# Reading the interface between an antibody Fv and a DUF952 protein

The target was a DUF952 domain-containing protein from Rhodobacterales: MRIYKILRAEEWAALEGAGETPGAPIDVADGYVHFSTAAQAAETAAKYFAGVDGLVLAAMDANALGDALKWEVSRGGDKFPHLYGPLRRADVIWHAPLPVKDGAHVFPEGM

The starting binder was an antibody Fv: VH: QVQLQQSGPRLVRPSQTLSLTCAISGDSVTASFVHWSWIRQSPSRGLEWLGRTSYRGVWRNDYAVSVKSRITVNPDTSRNQFTLQLNSVTPEDTALYYCARLPGIDDDPDNDYWGQGTLVTVSS VL: QSALTQPASVSGSPGQSITISCTGTSSGDGRLNFVTWYQQHPDKAPKVLLYYDNQRASGVSSRFSGSKSGNTASLTISGLQAEDQADYHCSSLTSLGLLVFGGGTKLTVL

Co-folded model of the target and the binder:
Amino acid sequence: MRIYKILRAEEWAALEGAGETPGAPIDVADGYVHFSTAAQAAETAAKYFAGVDGLVLAAMDANALGDALKWEVSRGGDKFPHLYGPLRRADVIWHAPLPVKDGAHVFPEGM
Amino acid sequence: QVQLQQSGPRLVRPSQTLSLTCAISGDSVTASFVHWSWIRQSPSRGLEWLGRTSYRGVWRNDYAVSVKSRITVNPDTSRNQFTLQLNSVTPEDTALYYCARLPGIDDDPDNDYWGQGTLVTVSS
Amino acid sequence: QSALTQPASVSGSPGQSITISCTGTSSGDGRLNFVTWYQQHPDKAPKVLLYYDNQRASGVSSRFSGSKSGNTASLTISGLQAEDQADYHCSSLTSLGLLVFGGGTKLTVL
Repeated sequence: MRIYKILRAEEWAALEGAGETPGAPIDVADGYVHFSTAAQAAETAAKYFAGVDGLVLAAMDANALGDALKWEVSRGGDKFPHLYGPLRRADVIWHAPLPVKDGAHVFPEGM
Repeated sequence: QVQLQQSGPRLVRPSQTLSLTCAISGDSVTASFVHWSWIRQSPSRGLEWLGRTSYRGVWRNDYAVSVKSRITVNPDTSRNQFTLQLNSVTPEDTALYYCARLPGIDDDPDNDYWGQGTLVTVSS
Repeated sequence: QSALTQPASVSGSPGQSITISCTGTSSGDGRLNFVTWYQQHPDKAPKVLLYYDNQRASGVSSRFSGSKSGNTASLTISGLQAEDQADYHCSSLTSLGLLVFGGGTKLTVL
């Protein structure tokens, strides 16, 4: 199953430079790396990244992350993928820009 | 409706331990995706985050670097509360102390709740 | 020294726009991450206005807007009203996930 991380430009650059990351500062604060499914990604972008330029969408396979990936119910009742371990550059299948157009982020086709 | 009710002494002598309690109603101290936090406020330093405790199957604590050698934040599941213990206080610890329920990213970001505040004076 | 720098005070007249800055310092990682803005009236706890740099909390007027460029975040209040007179605080997360606040800004509406 495909899962996605929305990263700011500096967060993506850090992942590429070090080969792994404990996550964005909010992931470190919460103690796990937050991901979205394809169905959740647009809402995540609207809630947490409205109007932000320079975003990178990184795609991964949930099955490749093993037992460290857990599907946990948020307070809103939906399940979200959480990684209890570092996000590794090698686990990213593809990445793409997530540009803003007409007040919303434009997601790539085929997600 | 979530409410946080603070209690504890308002005067503490230098070198003693400051202990404050935050009682929770309308939520559980074991609620997922929340950070049970202590923040203080003084005219000279403004707001200072002191630390938090969070439950995700196990308890995790994080503390501000400035106080981490002196601070403990403890949950109490049987009384549905959490406490602040700050050891070896000096007059510079005089402040208005708040407990707060701060949301993690998987909680509703509008769900920040603060206690009423406790003014603690550290004086000889 | 605060990890985030804010001006100590700002003033404006009703109907004007004002901007309050929040700048990361060397005490943090030099960057701002997930900036939250709080409004605090006298004798009350802070209340969230904006989170994640520029997202308005529920019920917050569109007169309040946020932006971030580099290591400086800004809160802009347009159409200033008397009830906007309050203290305003910014917060950020360090790279270690620790919360830090600015020194606060007193807004006076003249």

Binder residues carry H: for the heavy chain or L: for the light chain, target residues have no prefix, and numbering is sequential along each chain. All structures and binding outcomes here were computed, not measured.

The site combined helical residues, including Pro25, Ile26, Ala29, Asp30 and Tyr48, with strand residues Glu72 to Ser74 and His82, and loop residues such as Tyr32, His34 and Arg75. In the starting model, CDR-H3 reached from Ile26 to Arg75, CDR-H1 lay against Tyr32 and the strands, and the light chain covered Pro25 and Ile26. Each round modified the running best, initially this design.

## Round 1: L:Asn54Leu

Against the target, L:Asn54Leu made for an essentially unchanged binder in the prediction. Both side chains only grazed Ala50, suggesting that this CDR-L2 position offered a hydrophobic group little to bury against. The substitution was not kept.

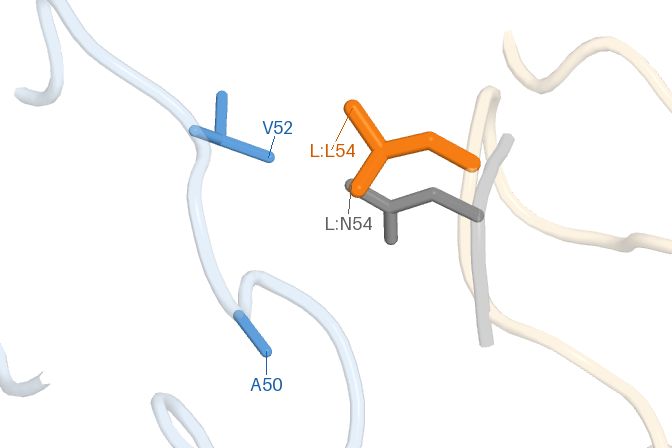
L:Asn54Leu near Ala50 and Val52, with the old side chain gray, the new one orange and target residues blue. Here and below, any dashes link polar atoms that lie close in one sampled model; the text counts only contacts that most of the models share.

## Round 2: H:Phe33Ser and L:Thr94Met

Scoring of H:Phe33Ser with L:Thr94Met placed predicted binding far below the running best. The CDR-H1 ring had rested against Tyr32, Val73, Ser74 and His82, whereas serine offered only a hydrogen bond to Tyr32. Either residue at L:94 just brushed Pro25, so lost aromatic packing seemed the likelier cause, though it was not isolated.

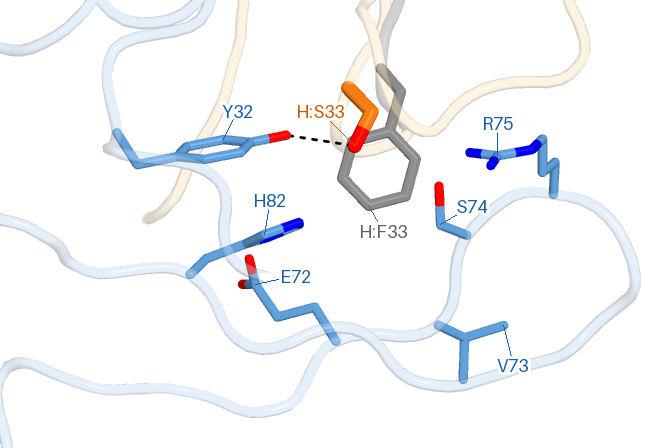
H:Phe33Ser beside Tyr32, Val73, Ser74 and His82.

## Round 3: H:Arg60Lys and L:Asn54Ser

In the variant with H:Arg60Lys and L:Asn54Ser, the modelled interaction was strengthened. In CDR-H2, arginine had hydrogen-bonded to the backbone of Val28, Ala29 and Asp30; lysine kept the Val28 bond and settled against Gly31. L:Ser54 made no lasting contact. These changes did not readily explain the gain. Both substitutions were carried forward.

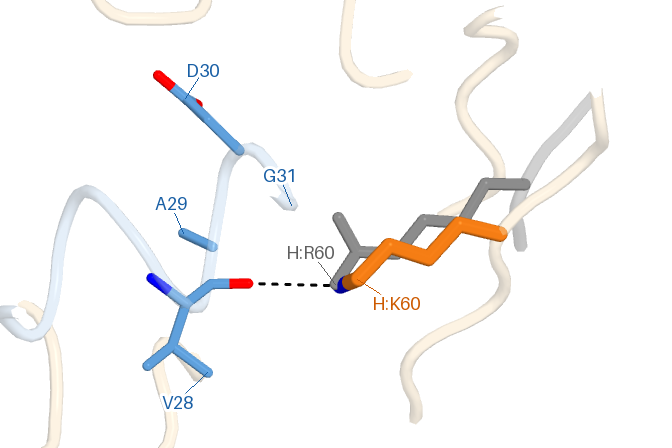
H:Arg60Lys beside Val28, Ala29, Asp30 and Gly31.

## Round 4: H:Asp106Gly and L:Arg31Lys

H:Asp106Gly with L:Arg31Lys made for a far worse predicted binder. The CDR-H3 aspartate had hydrogen-bonded to Tyr32, His34 and His82, a network that glycine had no side chain to maintain. Neighbouring H:Asp107 also lost its salt bridge to Arg75. A new bridge from L:Lys31 to Glu10 apparently could not compensate.

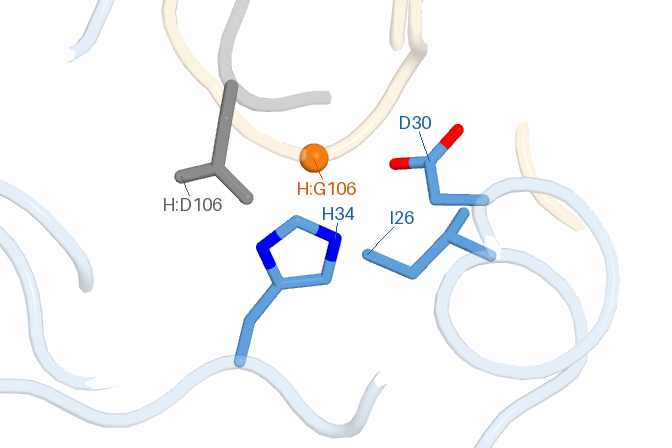
H:Asp106Gly near Ile26, Asp30 and His34, with the old binder overlaid on the new pose.

## Round 5: H:Arg56Asn and H:Asp106His

Computed binding for H:Arg56Asn with H:Asp106His fell far below the running best. Neutral asparagine in CDR-H2 gave up a salt bridge to Glu72 and a hydrogen bond to Tyr84. Histidine bonded to Asp27 and Asp30 instead of the aspartate's partners. Either loss could have mattered.

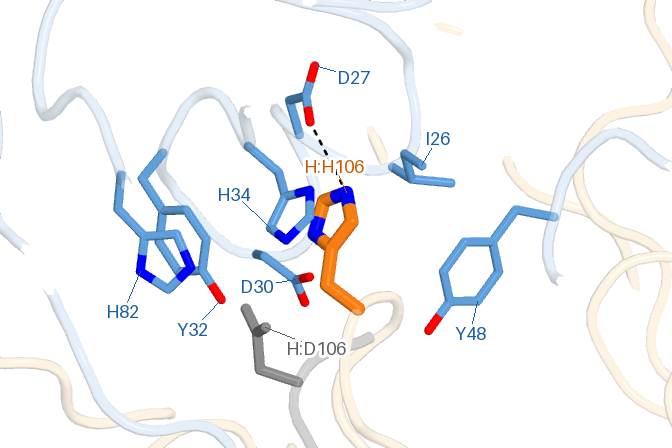
H:Asp106His among Asp27, Asp30, Tyr32, His34 and His82.

## Round 6: H:Asp107Glu and L:Arg31Lys

With H:Asp107Glu and L:Arg31Lys, the predicted interaction was weakened. Glutamate preserved the Arg75 salt bridge, and lysine scarcely reached Glu10. However, H:Ile105 left Tyr48 while H:Pro109 moved against it, hinting that even one extra methylene could rearrange CDR-H3.

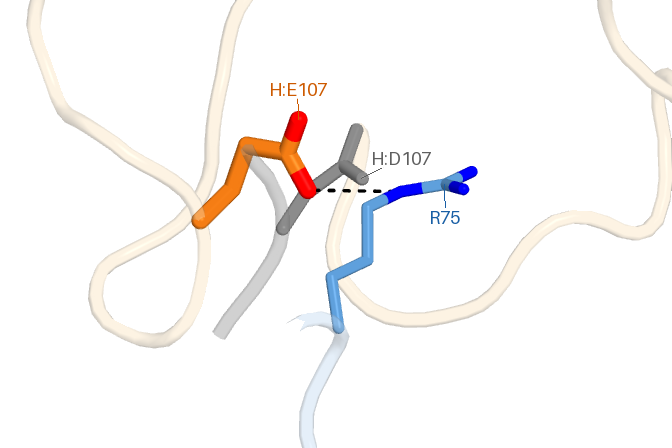
H:Asp107Glu beside Arg75.

## Round 7: L:Phe34Val and L:Leu96Tyr

L:Phe34Val with L:Leu96Tyr made for a binder predicted to be about the same, and neither was kept. Valine in CDR-L1 surrendered packing against Ile26 and Tyr48, while L:96 stayed at the fringe of Val28. The L:Phe34 ring thus appeared dispensable, unless the tyrosine offset its loss.

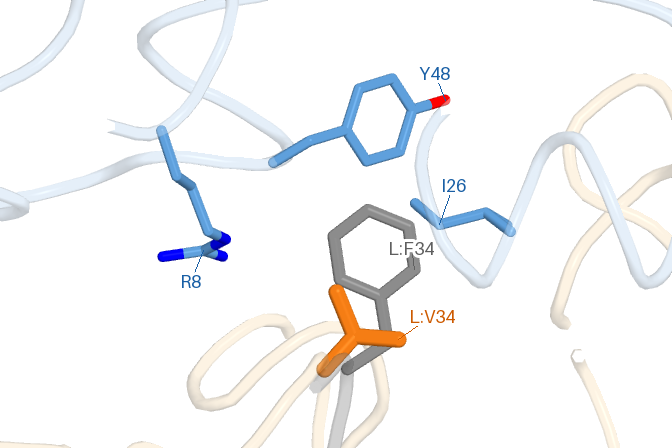
L:Phe34Val near Arg8, Ile26 and Tyr48.

## Round 8: L:Asn33Gln and L:Gln55Met

Scoring placed L:Asn33Gln with L:Gln55Met below the running best in predicted binding. Glutamine in CDR-L1 still met Pro25, and methionine in CDR-L2 made fuller contact with Lys47. The contacts left the decline unexplained.

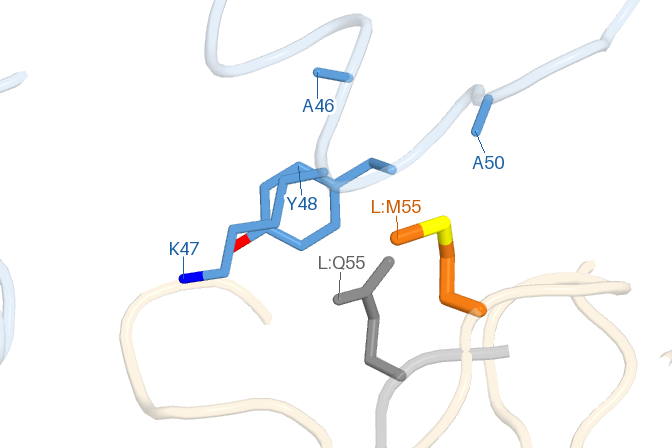
L:Gln55Met near Ala46, Lys47, Tyr48 and Ala50.

## Round 9: L:Ser95Gly and L:Gly97Leu

In the variant with L:Ser95Gly and L:Gly97Leu, the modelled interaction was greatly weakened. Both original CDR-L3 residues had only skimmed the surface around Pro25 and Val28. The variant could not be placed reliably, so its contacts were unknown. Because glycine permits unusual backbone angles, moving it may have distorted the loop.

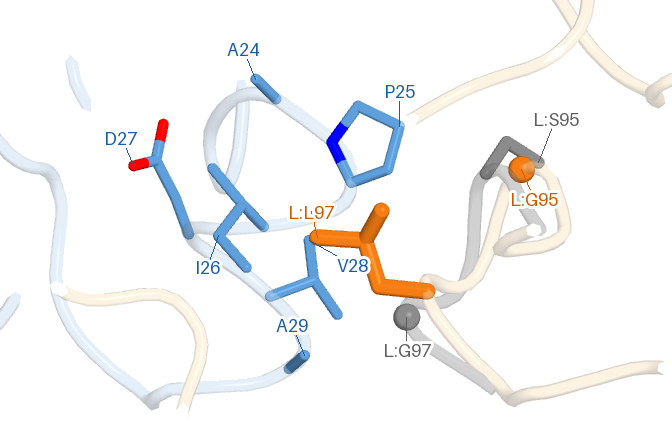
L:Ser95Gly and L:Gly97Leu near Ala24 through Ala29, with the variant overlaid on the earlier pose.

## Round 10: H:Asp27Tyr and H:Asp106Thr

H:Asp27Tyr with H:Asp106Thr made for a far worse binder in the model. H:27, in CDR-H1, lost only a marginal contact with Arg75. Threonine leaned on His34 but lacked the hydrogen bonds to Tyr32, His34 and His82, again suggesting that this polar cluster favored a carboxylate.

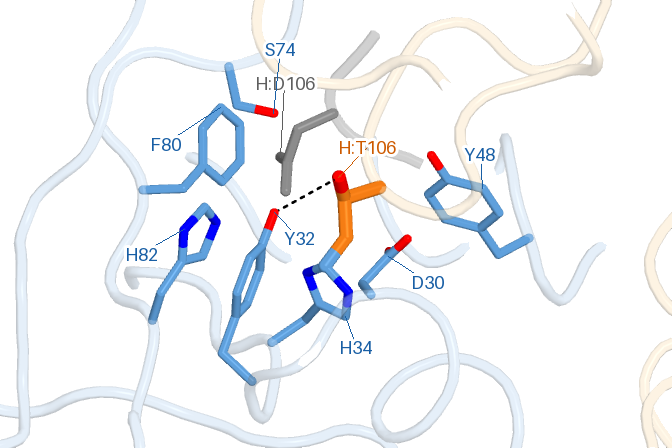
H:Asp106Thr among Tyr32, His34, Tyr48 and His82.

## Round 11: H:Asp107Gln and L:Asn33Ile

Predicted binding for H:Asp107Gln with L:Asn33Ile ranked far below the running best. Glutamine lost the Arg75 salt bridge, while isoleucine maintained contact with Pro25. The milder decline with glutamate suggested that charge at H:107 mattered, although the accompanying substitutions differed.

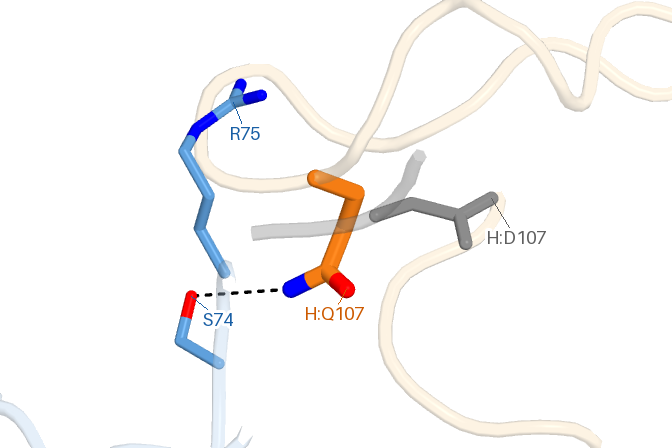
H:Asp107Gln beside Ser74 and Arg75.

## Round 12: L:Phe34Tyr and L:Tyr52Arg

With L:Phe34Tyr and L:Tyr52Arg, the computed interaction was weakened. The new tyrosine packed more widely and hydrogen-bonded to Glu11, and arginine in CDR-L2 still lay against Tyr48. Yet H:Ile105 lost Tyr48 and H:Asp106 lost its backbone bond to Arg75, so local gains may have come at CDR-H3's expense.

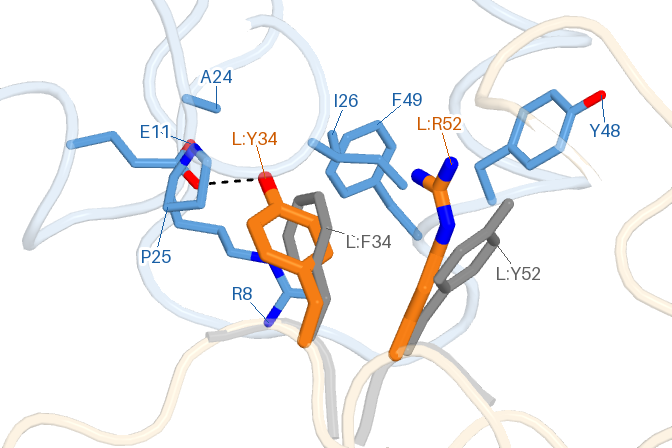
L:Phe34Tyr and L:Tyr52Arg near Glu11, Ile26 and Tyr48, with the old binder overlaid on the new pose.

## Round 13: H:His35Phe

H:His35Phe made for a worse predicted binder. The CDR-H1 histidine had hydrogen-bonded to Asp30, while phenylalanine merely pressed against Ala29 and Asp30. Covering a carboxylate while removing its polar partner was probably costly.

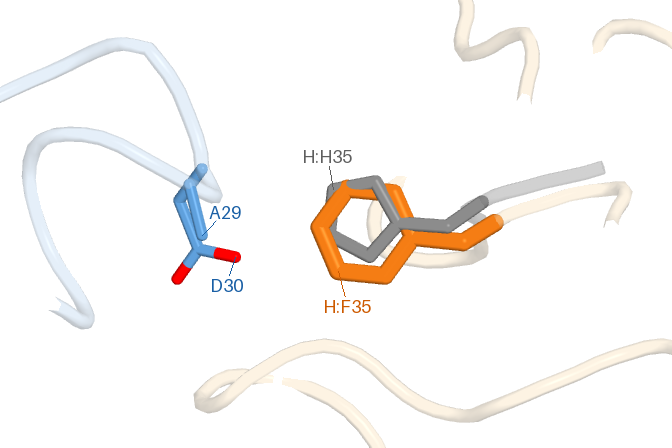
H:His35Phe beside Ala29 and Asp30.

## Round 14: H:Ile105Asn and H:Asp106Tyr

Scoring of H:Ile105Asn with H:Asp106Tyr put expected binding below the running best. The positions roughly exchanged roles: tyrosine took over packing against Ile26 and Tyr48, while asparagine hydrogen-bonded to Tyr32 and Ser74. That partial replacement might explain why the decline was smaller than in other H:106 variants.

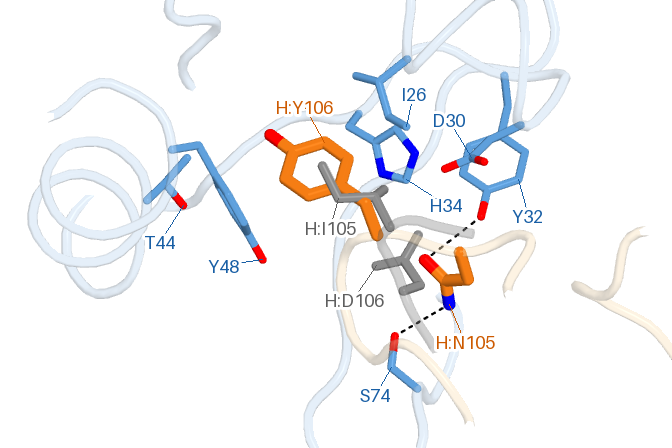
H:Ile105Asn and H:Asp106Tyr among Ile26, Tyr32, His34, Tyr48 and Ser74.

## Round 15: H:Arg101Ile

In the H:Arg101Ile variant, the predicted interaction was weakened. Isoleucine removed a positive charge near Arg75, seemingly a relief, but made no stable contact itself. H:Phe33 slipped off Val73 and Ser74, and H:Lys60 lost its Val28 bond. The CDR-H3 arginine may have helped position the surrounding loops.

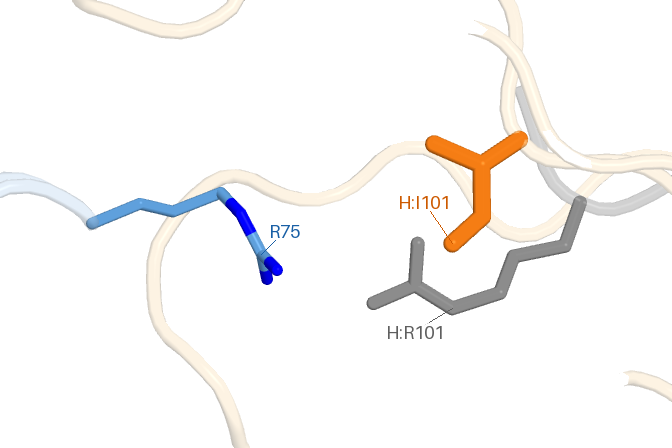
H:Arg101Ile near Arg75.

## Round 16: H:Ile105Met

H:Ile105Met made for a better predicted binder and was carried forward. Methionine retained Ile26 and Tyr48, reached His34, and added backbone hydrogen bonds to Tyr48 and Arg75. H:Asp106 also gained bonds to Ser74. The longer, unbranched side chain probably let the loop seat more closely.

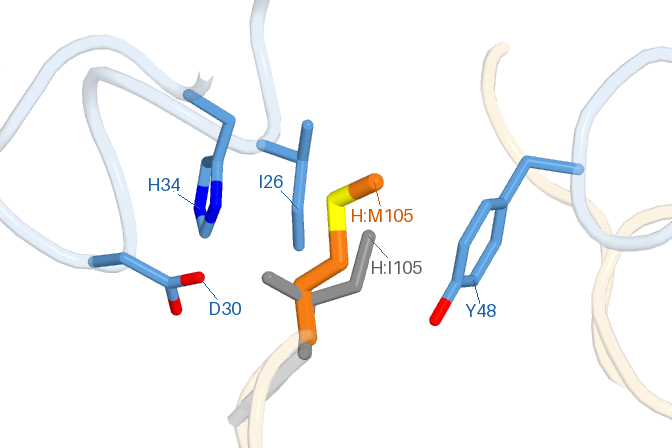
H:Ile105Met among Ile26, Asp30, His34 and Tyr48.

## Round 17: L:Asn33Ser and L:Leu96Asn

Scoring placed L:Asn33Ser with L:Leu96Asn above the running best in predicted binding, and both were kept. Serine still rested on Pro25, and asparagine, like leucine, hardly met Val28. The contacts did not explain the gain, and neither substitution was tested alone.

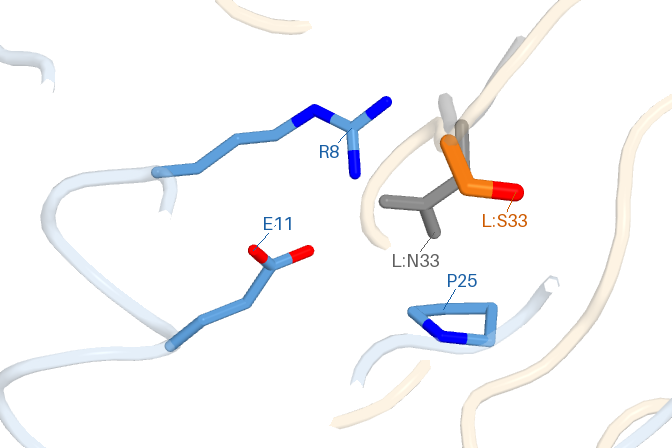
L:Asn33Ser near Arg8, Glu11 and Pro25.

## What this target wants from a binder

The overall best design combined H:Arg60Lys, H:Ile105Met, L:Asn33Ser, L:Asn54Ser and L:Leu96Asn. It ranked far above the start in predicted binding, with a confidently modelled interface.

Its sequence was: VH: QVQLQQSGPRLVRPSQTLSLTCAISGDSVTASFVHWSWIRQSPSRGLEWLGRTSYRGVWKNDYAVSVKSRITVNPDTSRNQFTLQLNSVTPEDTALYYCARLPGMDDDPDNDYWGQGTLVTVSS VL: QSALTQPASVSGSPGQSITISCTGTSSGDGRLSFVTWYQQHPDKAPKVLLYYDSQRASGVSSRFSGSKSGNTASLTISGLQAEDQADYHCSSLTSNGLLVFGGGTKLTVL

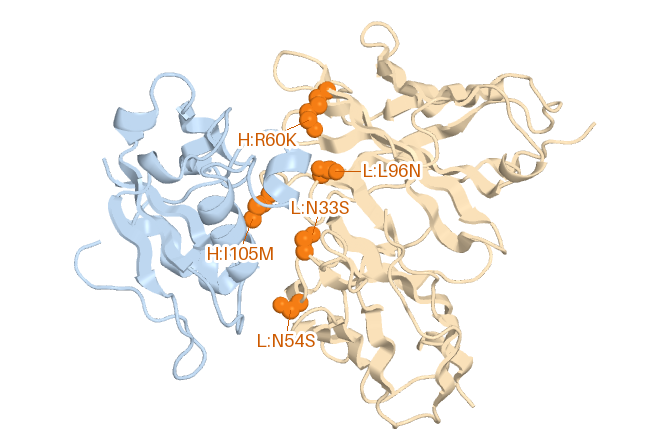
The final complex, with the target pale blue, the binder pale orange and side chains differing from the start as orange spheres.

The predictions favored a hydrophobic and polar pair in CDR-H3: flexible methionine at H:105 against Ile26, His34 and Tyr48, and aspartate at H:106 bonding to Tyr32, His34, Ser74 and His82. They also favored a hydrogen-bonding partner for Asp30 at H:35, and arginine over isoleucine at H:101. Support for H:Asp106 came from paired substitutions, as did support for an aromatic ring at H:33, arginine at H:56 facing Glu72, lysine at H:60 and aspartate at H:107.

On the light chain, L:Leu93, L:Phe34 and L:Tyr52 together covered Pro25, Ile26 and Tyr48, and small serine at L:33 accompanied a better prediction than bulkier residues did. The predictions argued against dismantling the heavy chain's polar contacts, moving the CDR-L3 glycine, or assuming that an added contact or a removed like charge must help.